Tuning a minibinder against a fungal thioesterase

The target, a thioesterase family protein from Ophiostomataceae: MPSIAHLKARKRDDYPFILDYRTRWADNDMYAHMNNSIYNFLFDSVVNTYLIQNSPDNIFDPARRTPQYGMVVHSHTDYFASISFPEVAELGLRVKRLGASSVHYEIGLFSQSVDQVRAVGVFVQVFVDAATNRPNAQTGMHPKLREGLEKIHLKLPGDDEEEAAEAREKVAAKSRL

The starting 67-residue binder: GYMRMSFDARFNDEKGVIEVKMSAYYYDEDKDEWEDYSEKHEVPFNEGAYDVIKELRNDFADAFNNL

This is the structural model for those sequences.
């Protein structure tokens, strides 16, 4: 598991795409915190908003049959501080890793006018053909989806260490089998 | 306090299911120790599987709202 110190240091300017969300009274539990499930809805929303707005030729369009869609195979969220109505949330998005069919997103959640990041999420999607529900063996991710995602692909502190730790974990797991 | 919450999904073609694991890692102030709680589920792979998985993930997340 990577260190979380670099995650706590995230700033809005680390993220090339920002989506604002005006929190709702109904988002909170009785004692004034946003429900954890709402974070998942917001993270899903910022990812899909980006794909809709920034994939060439409307290749990702919820109003029609899309050739591929992203299947979430992994996510994790680090919660550092709560957010509550009536705060305005700011959701920053970047791509930290692009594979043949996979994308690793990072989302930073901030409260408007407050510098300290409140939560950082990582989502991993595998793009699959809508007709088969499997990755495309010949092309992987659709080129127009990749083109849009590359615009926000950037490296931040901790990425190399996290990737190296994941590689050691996979080797250790195989050795035990 | 700090919490990490995780979700993992993997297809098992032999069984025809999606294997789902969800976990939460948090500090329990009453016990003065870190807790790691997880659940595993198998969801039959069919037209409704994605909706079932979303519901499971959201319900799990909300179980830890007081942290």

The binder's first strand pairs with a target strand running from Val73 to Tyr79, while its helix lies against target Asn36, Ser37 and Phe41. All structures and outcomes here are computed, with no measured affinities behind them. Each mutant is built from, and compared with, the best design so far, the incumbent. Mutations always refer to the binder.

1. Q: What do Tyr2His, Phe11Ser, Arg57Glu and Asn65Ile do together? A: Predicted affinity falls. Near the binder's ends, His2 loses the hydrogen bond to target Asp78, and Ile65 those to target Asn35 and Asn36. Strand residue 11 leaves target Met71, and helix residue 57 gives up its salt bridge to target Asp44. Any of these losses could contribute.

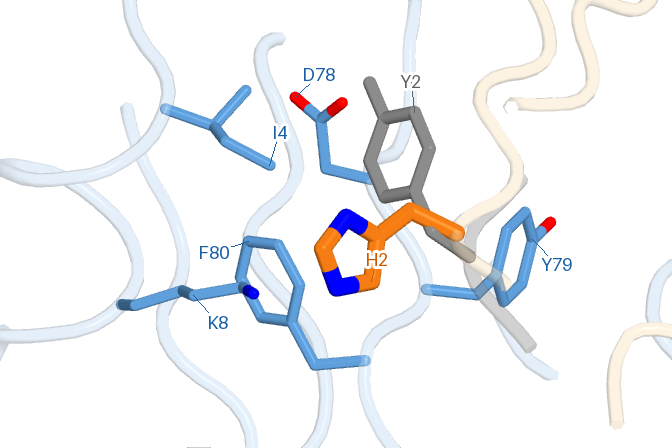
Tyr2His near target Ile4, Asp78 and Phe80, with the old side chain gray, the new one orange and target residues blue. Only one of the repeated predictions is pictured each time, with dashes for its possible hydrogen bonds; the description keeps to bonds found in a majority of the models.

2. Q: How do Arg4Ile and Phe11Arg, both in the first strand, fare? A: The mutant is a far poorer predicted binder. Uncharged Ile4 cannot keep arginine's salt bridge to target Asp78. The strand slips, with binder Arg11 replacing Ala9 as the backbone partner of target Val73.

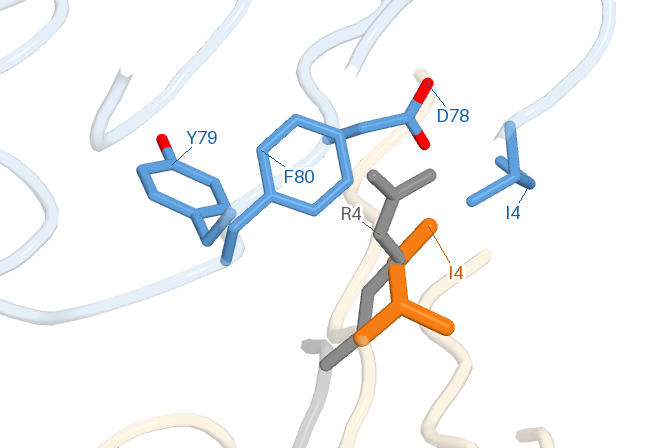
Arg4Ile near target Ile4, Asp78 and Phe80, with the old binder laid onto the new pose.

3. Q: What about Arg4Gln, Phe7Met, Phe45Glu and Phe64Met? A: Predicted affinity drops sharply. Gln4 loses the bridge to target Asp78, Met7 stops packing against target His74, and the helix sheds backbone hydrogen bonds around target Asn36. A new salt bridge from loop residue Glu45 to target Arg134 does not compensate.

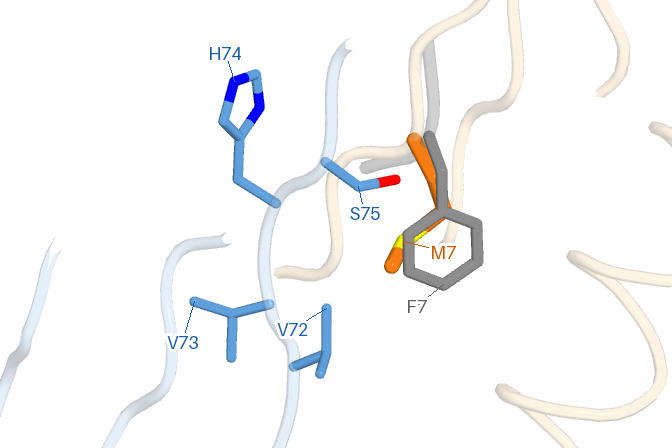
Phe7Met beside target Val72, Val73 and His74.

4. Q: What follows from Arg4His, Asp8Glu, Ala9Leu and Phe64Tyr? A: A much poorer predicted binder results. His4 hydrogen-bonds to target His76 but forfeits the bridge to target Asp78, and the longer Glu8 loses its hydrogen bond to target His74. Leu9 adds packing on target Met71 and Val73. Tyr64 keeps its backbone bond to target Asn36, though nearby helix residues lose theirs.

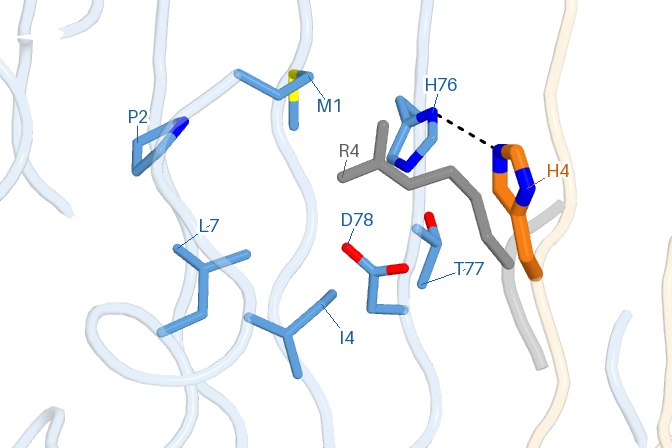
Arg4His beside target His76 and Asp78.

5. Q: How does the strand respond to Met3Phe and Arg4Ala? A: Predicted affinity falls steeply, and the binder docks differently. Residue 3 abandons its backbone pairing with target Tyr79 for target Ile4 and Lys8, while Ala4 rests on target Phe80. The original residues may help hold the strand in register.

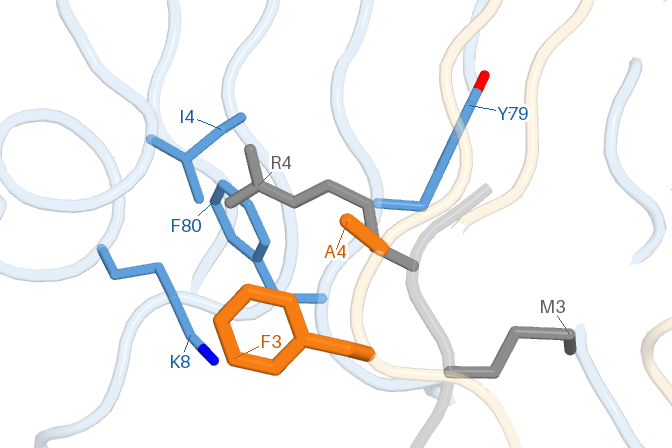
Met3Phe and Arg4Ala near target Ile4, Lys8 and Phe80, with the old binder laid onto the new pose.

6. Q: What happens with Ala9Arg and Arg57Lys? A: Predicted affinity is about unchanged, so the incumbent stays. Arg9 keeps its backbone pairing with target Val73 and adds a hydrogen bond to the backbone of target Val72. Lys57 loses the bridge to target Asp44, which may therefore be dispensable.

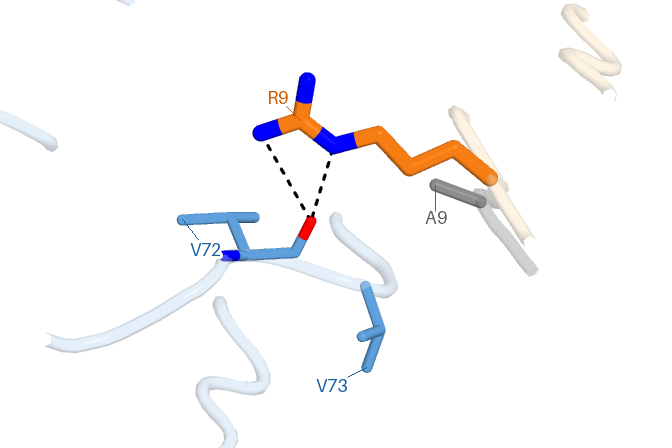
Ala9Arg beside target Val72 and Val73.

7. Q: Where do Tyr2Gly and Phe7His lead? A: The mutant is a far poorer predicted binder. Glycine removes the ring that lay against target Ile4 and Phe80, along with the hydrogen bond to target Asp78. His7 gains a hydrogen bond to target Ser75 but leaves target Val72. Lost hydrophobic packing is a plausible cause.

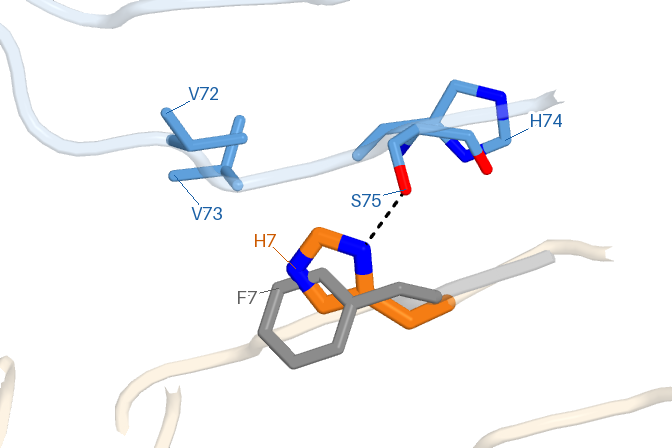
Phe7His beside target Val72, His74 and Ser75.

8. Q: What comes of Arg4Gln with Phe45Arg? A: Predicted affinity declines. Neutral Gln4 still packs on target His76 but has no bridge to target Asp78. Residue 45 exchanges packing on target Asn133 for a positive charge close to target Arg134. Both changes look electrostatically unfavorable.

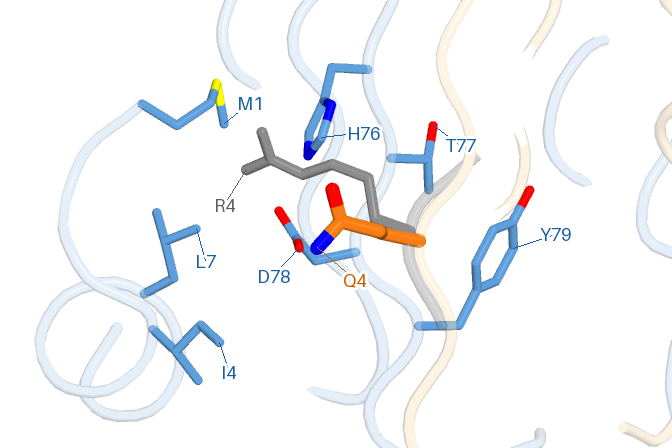
Arg4Gln beside target His76 and Asp78.

9. Q: And Ser6Ala with Asn58Arg? A: This is a poorer predicted binder. Strand residue Ala6 packs on target His76, which serine only grazed. In the helix, Arg58 keeps target Ser37 but loses target Phe41, and binder Arg57 loses its salt bridge. Other mutants tolerate that last loss, so the cause is unclear.

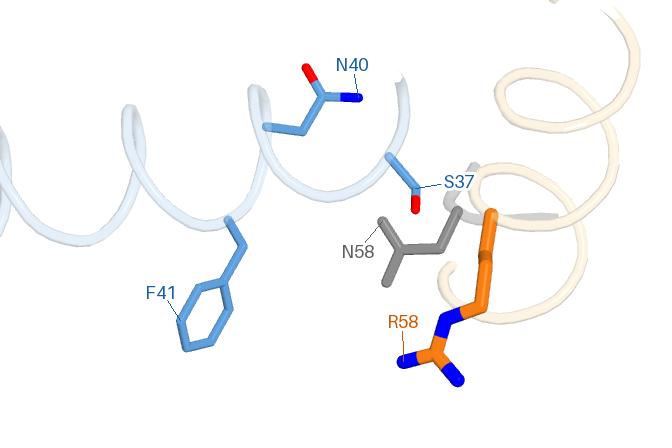
Asn58Arg beside target Ser37, Asn40 and Phe41.

10. Q: What is the effect of Ala9Met and Arg57Lys? A: Predicted affinity holds roughly level, and neither is kept. Met9 reaches target Met71 with its backbone pairing intact, while Lys57 packs on target Asn40 instead of bridging to Asp44. Position 9 seems to work mainly through its backbone.

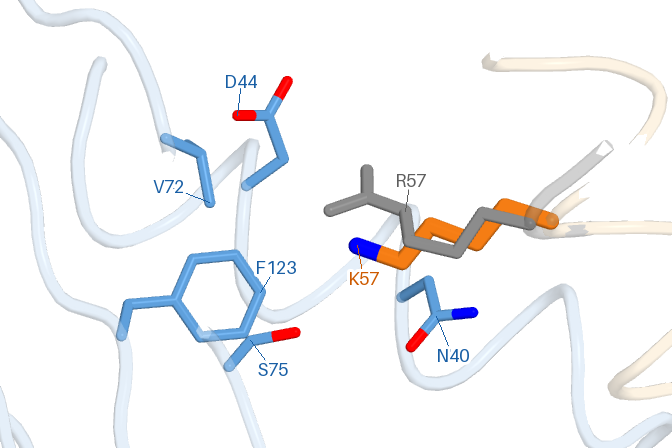
Arg57Lys near target Asn40 and Asp44.

11. Q: What do Met5Ile and Phe7Tyr do in the first strand? A: Predicted affinity rises, and this mutant becomes the incumbent. Ile5 retains the backbone pairing with target Thr77 and adds packing on target Tyr79. Tyr7 preserves the ring's contacts with target Val72 and His74. Beta-branched isoleucine suits strands, which may help, but neither mutation is tested alone.

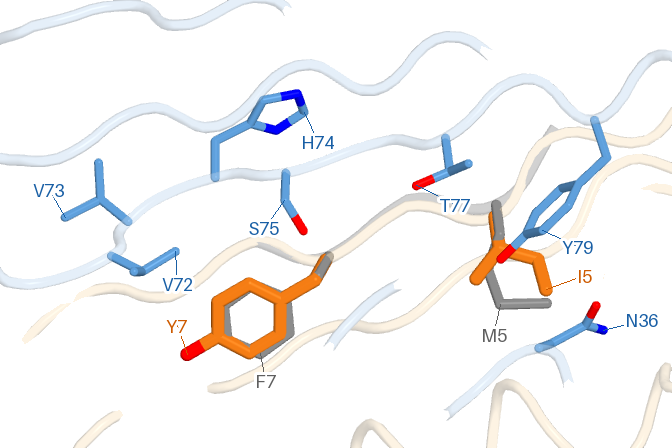
Met5Ile and Phe7Tyr along target Val72 to Tyr79.

12. Q: How do Gly1Ser, Tyr7Phe, Glu55Gln and Asn66Gly compare? A: The mutant is about as good a predicted binder, and the incumbent stays. Phe7 packs much as tyrosine does, adding target Val73, so the hydroxyl seems to matter little. Terminal residues 1 and 66 merely brush the target, and helix residue 55 makes no lasting contact.

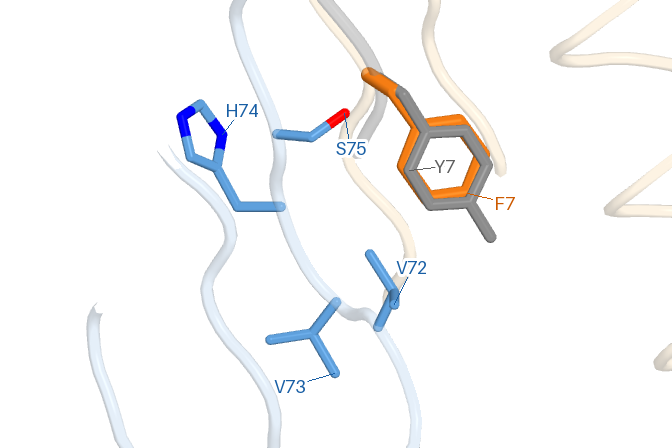
Tyr7Phe beside target Val72, Val73 and His74.

13. Q: What about Val52Lys and Asn58Asp in the helix? A: Predicted affinity stays about the same, and neither is adopted. Residue 52 has no stable target contact before or after. Asp58, close to asparagine in shape, still packs against target Ser37.

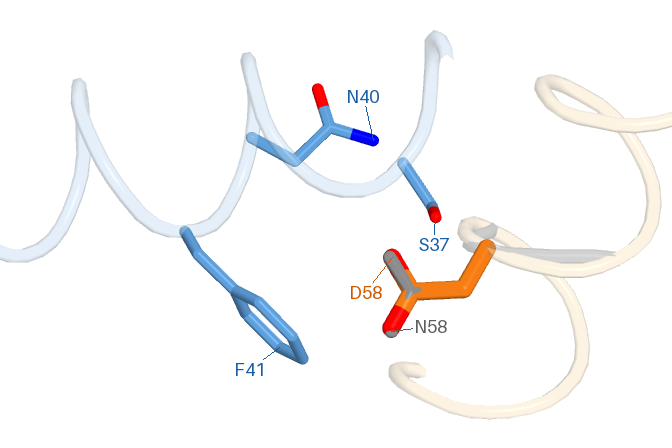
Asn58Asp beside target Ser37, Asn40 and Phe41.

14. Q: How do Trp34Tyr and Ala61Pro fare? A: Predicted affinity plunges, and the pose shifts. The smaller Tyr34, in the third strand, loses touch with target Met1. Pro61 meets target Tyr31, giving up alanine's packing and backbone hydrogen bond with target Asn36. Proline lacks an amide hydrogen and may distort the helix.

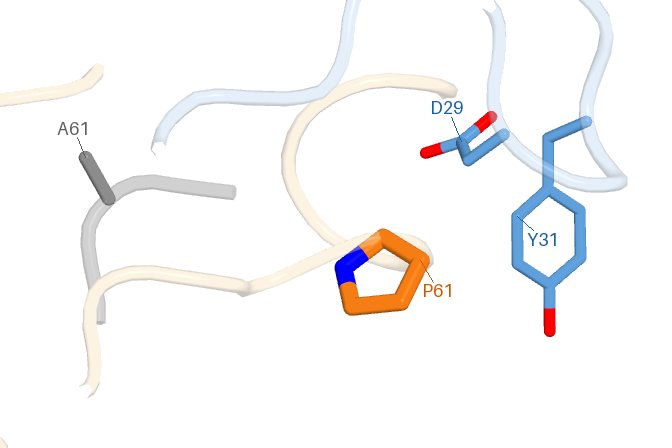
Ala61Pro near target Asp29 and Tyr31, with the old binder laid onto the new pose.

15. Q: What follows from Tyr27Phe, Glu29Lys, Asp36Thr and Asn66Gly? A: The mutant is a better predicted binder and becomes the incumbent. Residues 27, 29 and 36, in the second and third strands and their connecting loop, make no lasting target contact, and Gly66 only grazes target Asp29 and Tyr31. Contacts do not explain the gain; reduced negative charge or a steadier fold might.

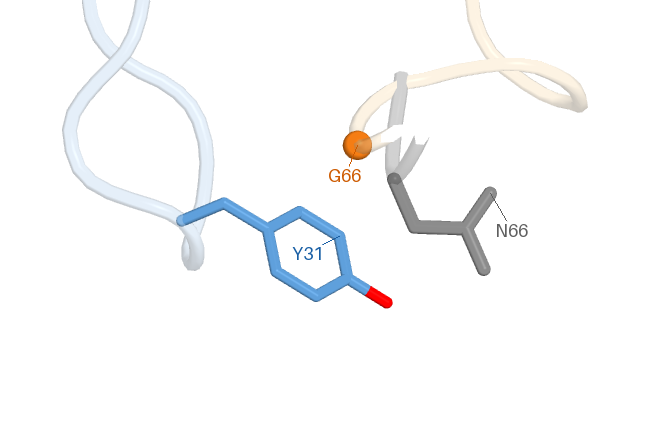
Asn66Gly near target Tyr31.

16. Q: What happens with Phe45Leu and Asn58Leu? A: Predicted affinity falls a long way. Leu45 leaves target Asn133 and scarcely reaches target Arg134. Leu58 adds packing on target Phe41, but binder Ala61 and Asp62 lose backbone hydrogen bonds around target Asn36 and Ser37. Extra hydrophobic contact may not repay a disturbed polar network.

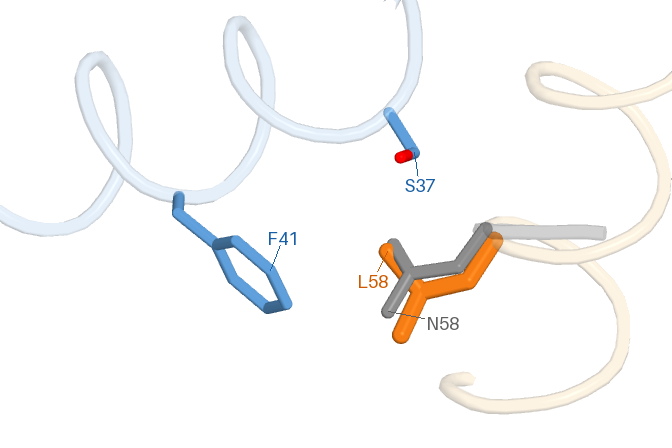
Asn58Leu beside target Ser37 and Phe41.

17. Q: Where do Arg4Lys, Ile5Ser, Tyr7Arg and Gly66Met lead? A: This is a far poorer predicted binder, with no reliable placement on the target. The old strand residues engaged target Asp78, Tyr79, Val72 and His74, while residue 66 was peripheral. Making positions 5 and 7 polar may undermine the strand, but the new contacts cannot be read.

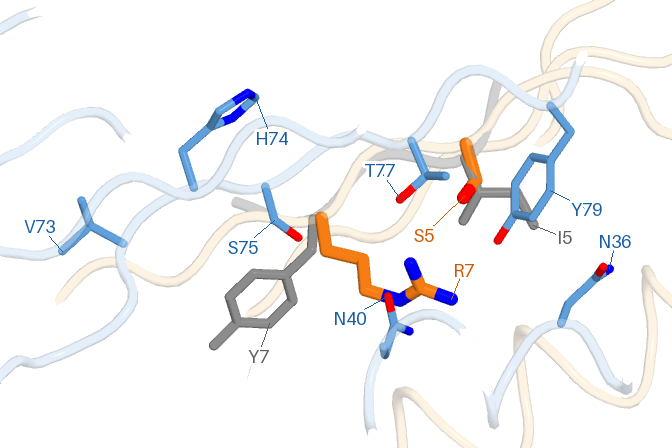
Ile5Ser and Tyr7Arg near target His74, Thr77 and Tyr79, with the mutant laid onto the earlier design's pose.

The best design is mutant 15, which carries Met5Ile, Phe7Tyr, Tyr27Phe, Glu29Lys, Asp36Thr and Asn66Gly. It is a better predicted binder than the start, with a confidently modelled interface.

Its sequence: GYMRISYDARFNDEKGVIEVKMSAYYFDKDKDEWETYSEKHEVPFNEGAYDVIKELRNDFADAFNGL

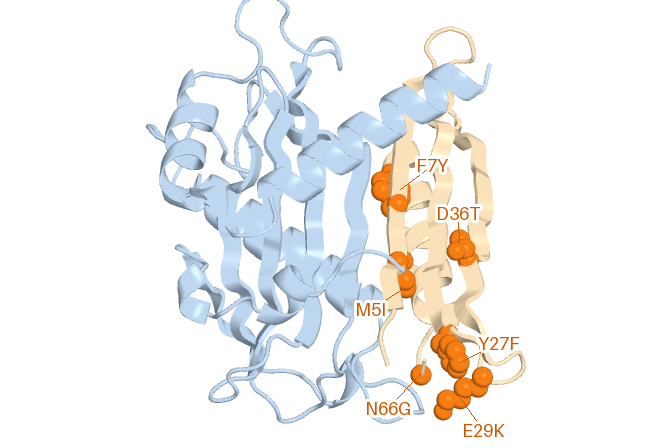
The final complex, with the target pale blue, the binder pale orange and side chains that differ from the start as orange spheres.

What does this target want? Since mutations always come in groups, each preference is an inference. The predictions favor a binder strand whose residues 3, 5, 7 and 9 pair through their backbones with target Tyr79, Thr77, Ser75 and Val73. They favor tyrosine at 2 against target Ile4, Asp78 and Phe80, a hydrophobic residue such as isoleucine at 5, and phenylalanine or tyrosine at 7. Arginine at 4 bridges to target Asp78, and every mutant replacing it is a poorer predicted binder, as is every mutant replacing binder Phe45.

In and just after the helix, the predictions favor asparagine or aspartate at 58, with Ala61, Asp62, Phe64 and Asn65 maintaining hydrogen bonds around target Asn35 to Ser37. Positions 9 and 57 look more forgiving. They disfavor proline at 61, bulkier residues at 58, positive charge beside target Arg134, and changes that push the strand out of register.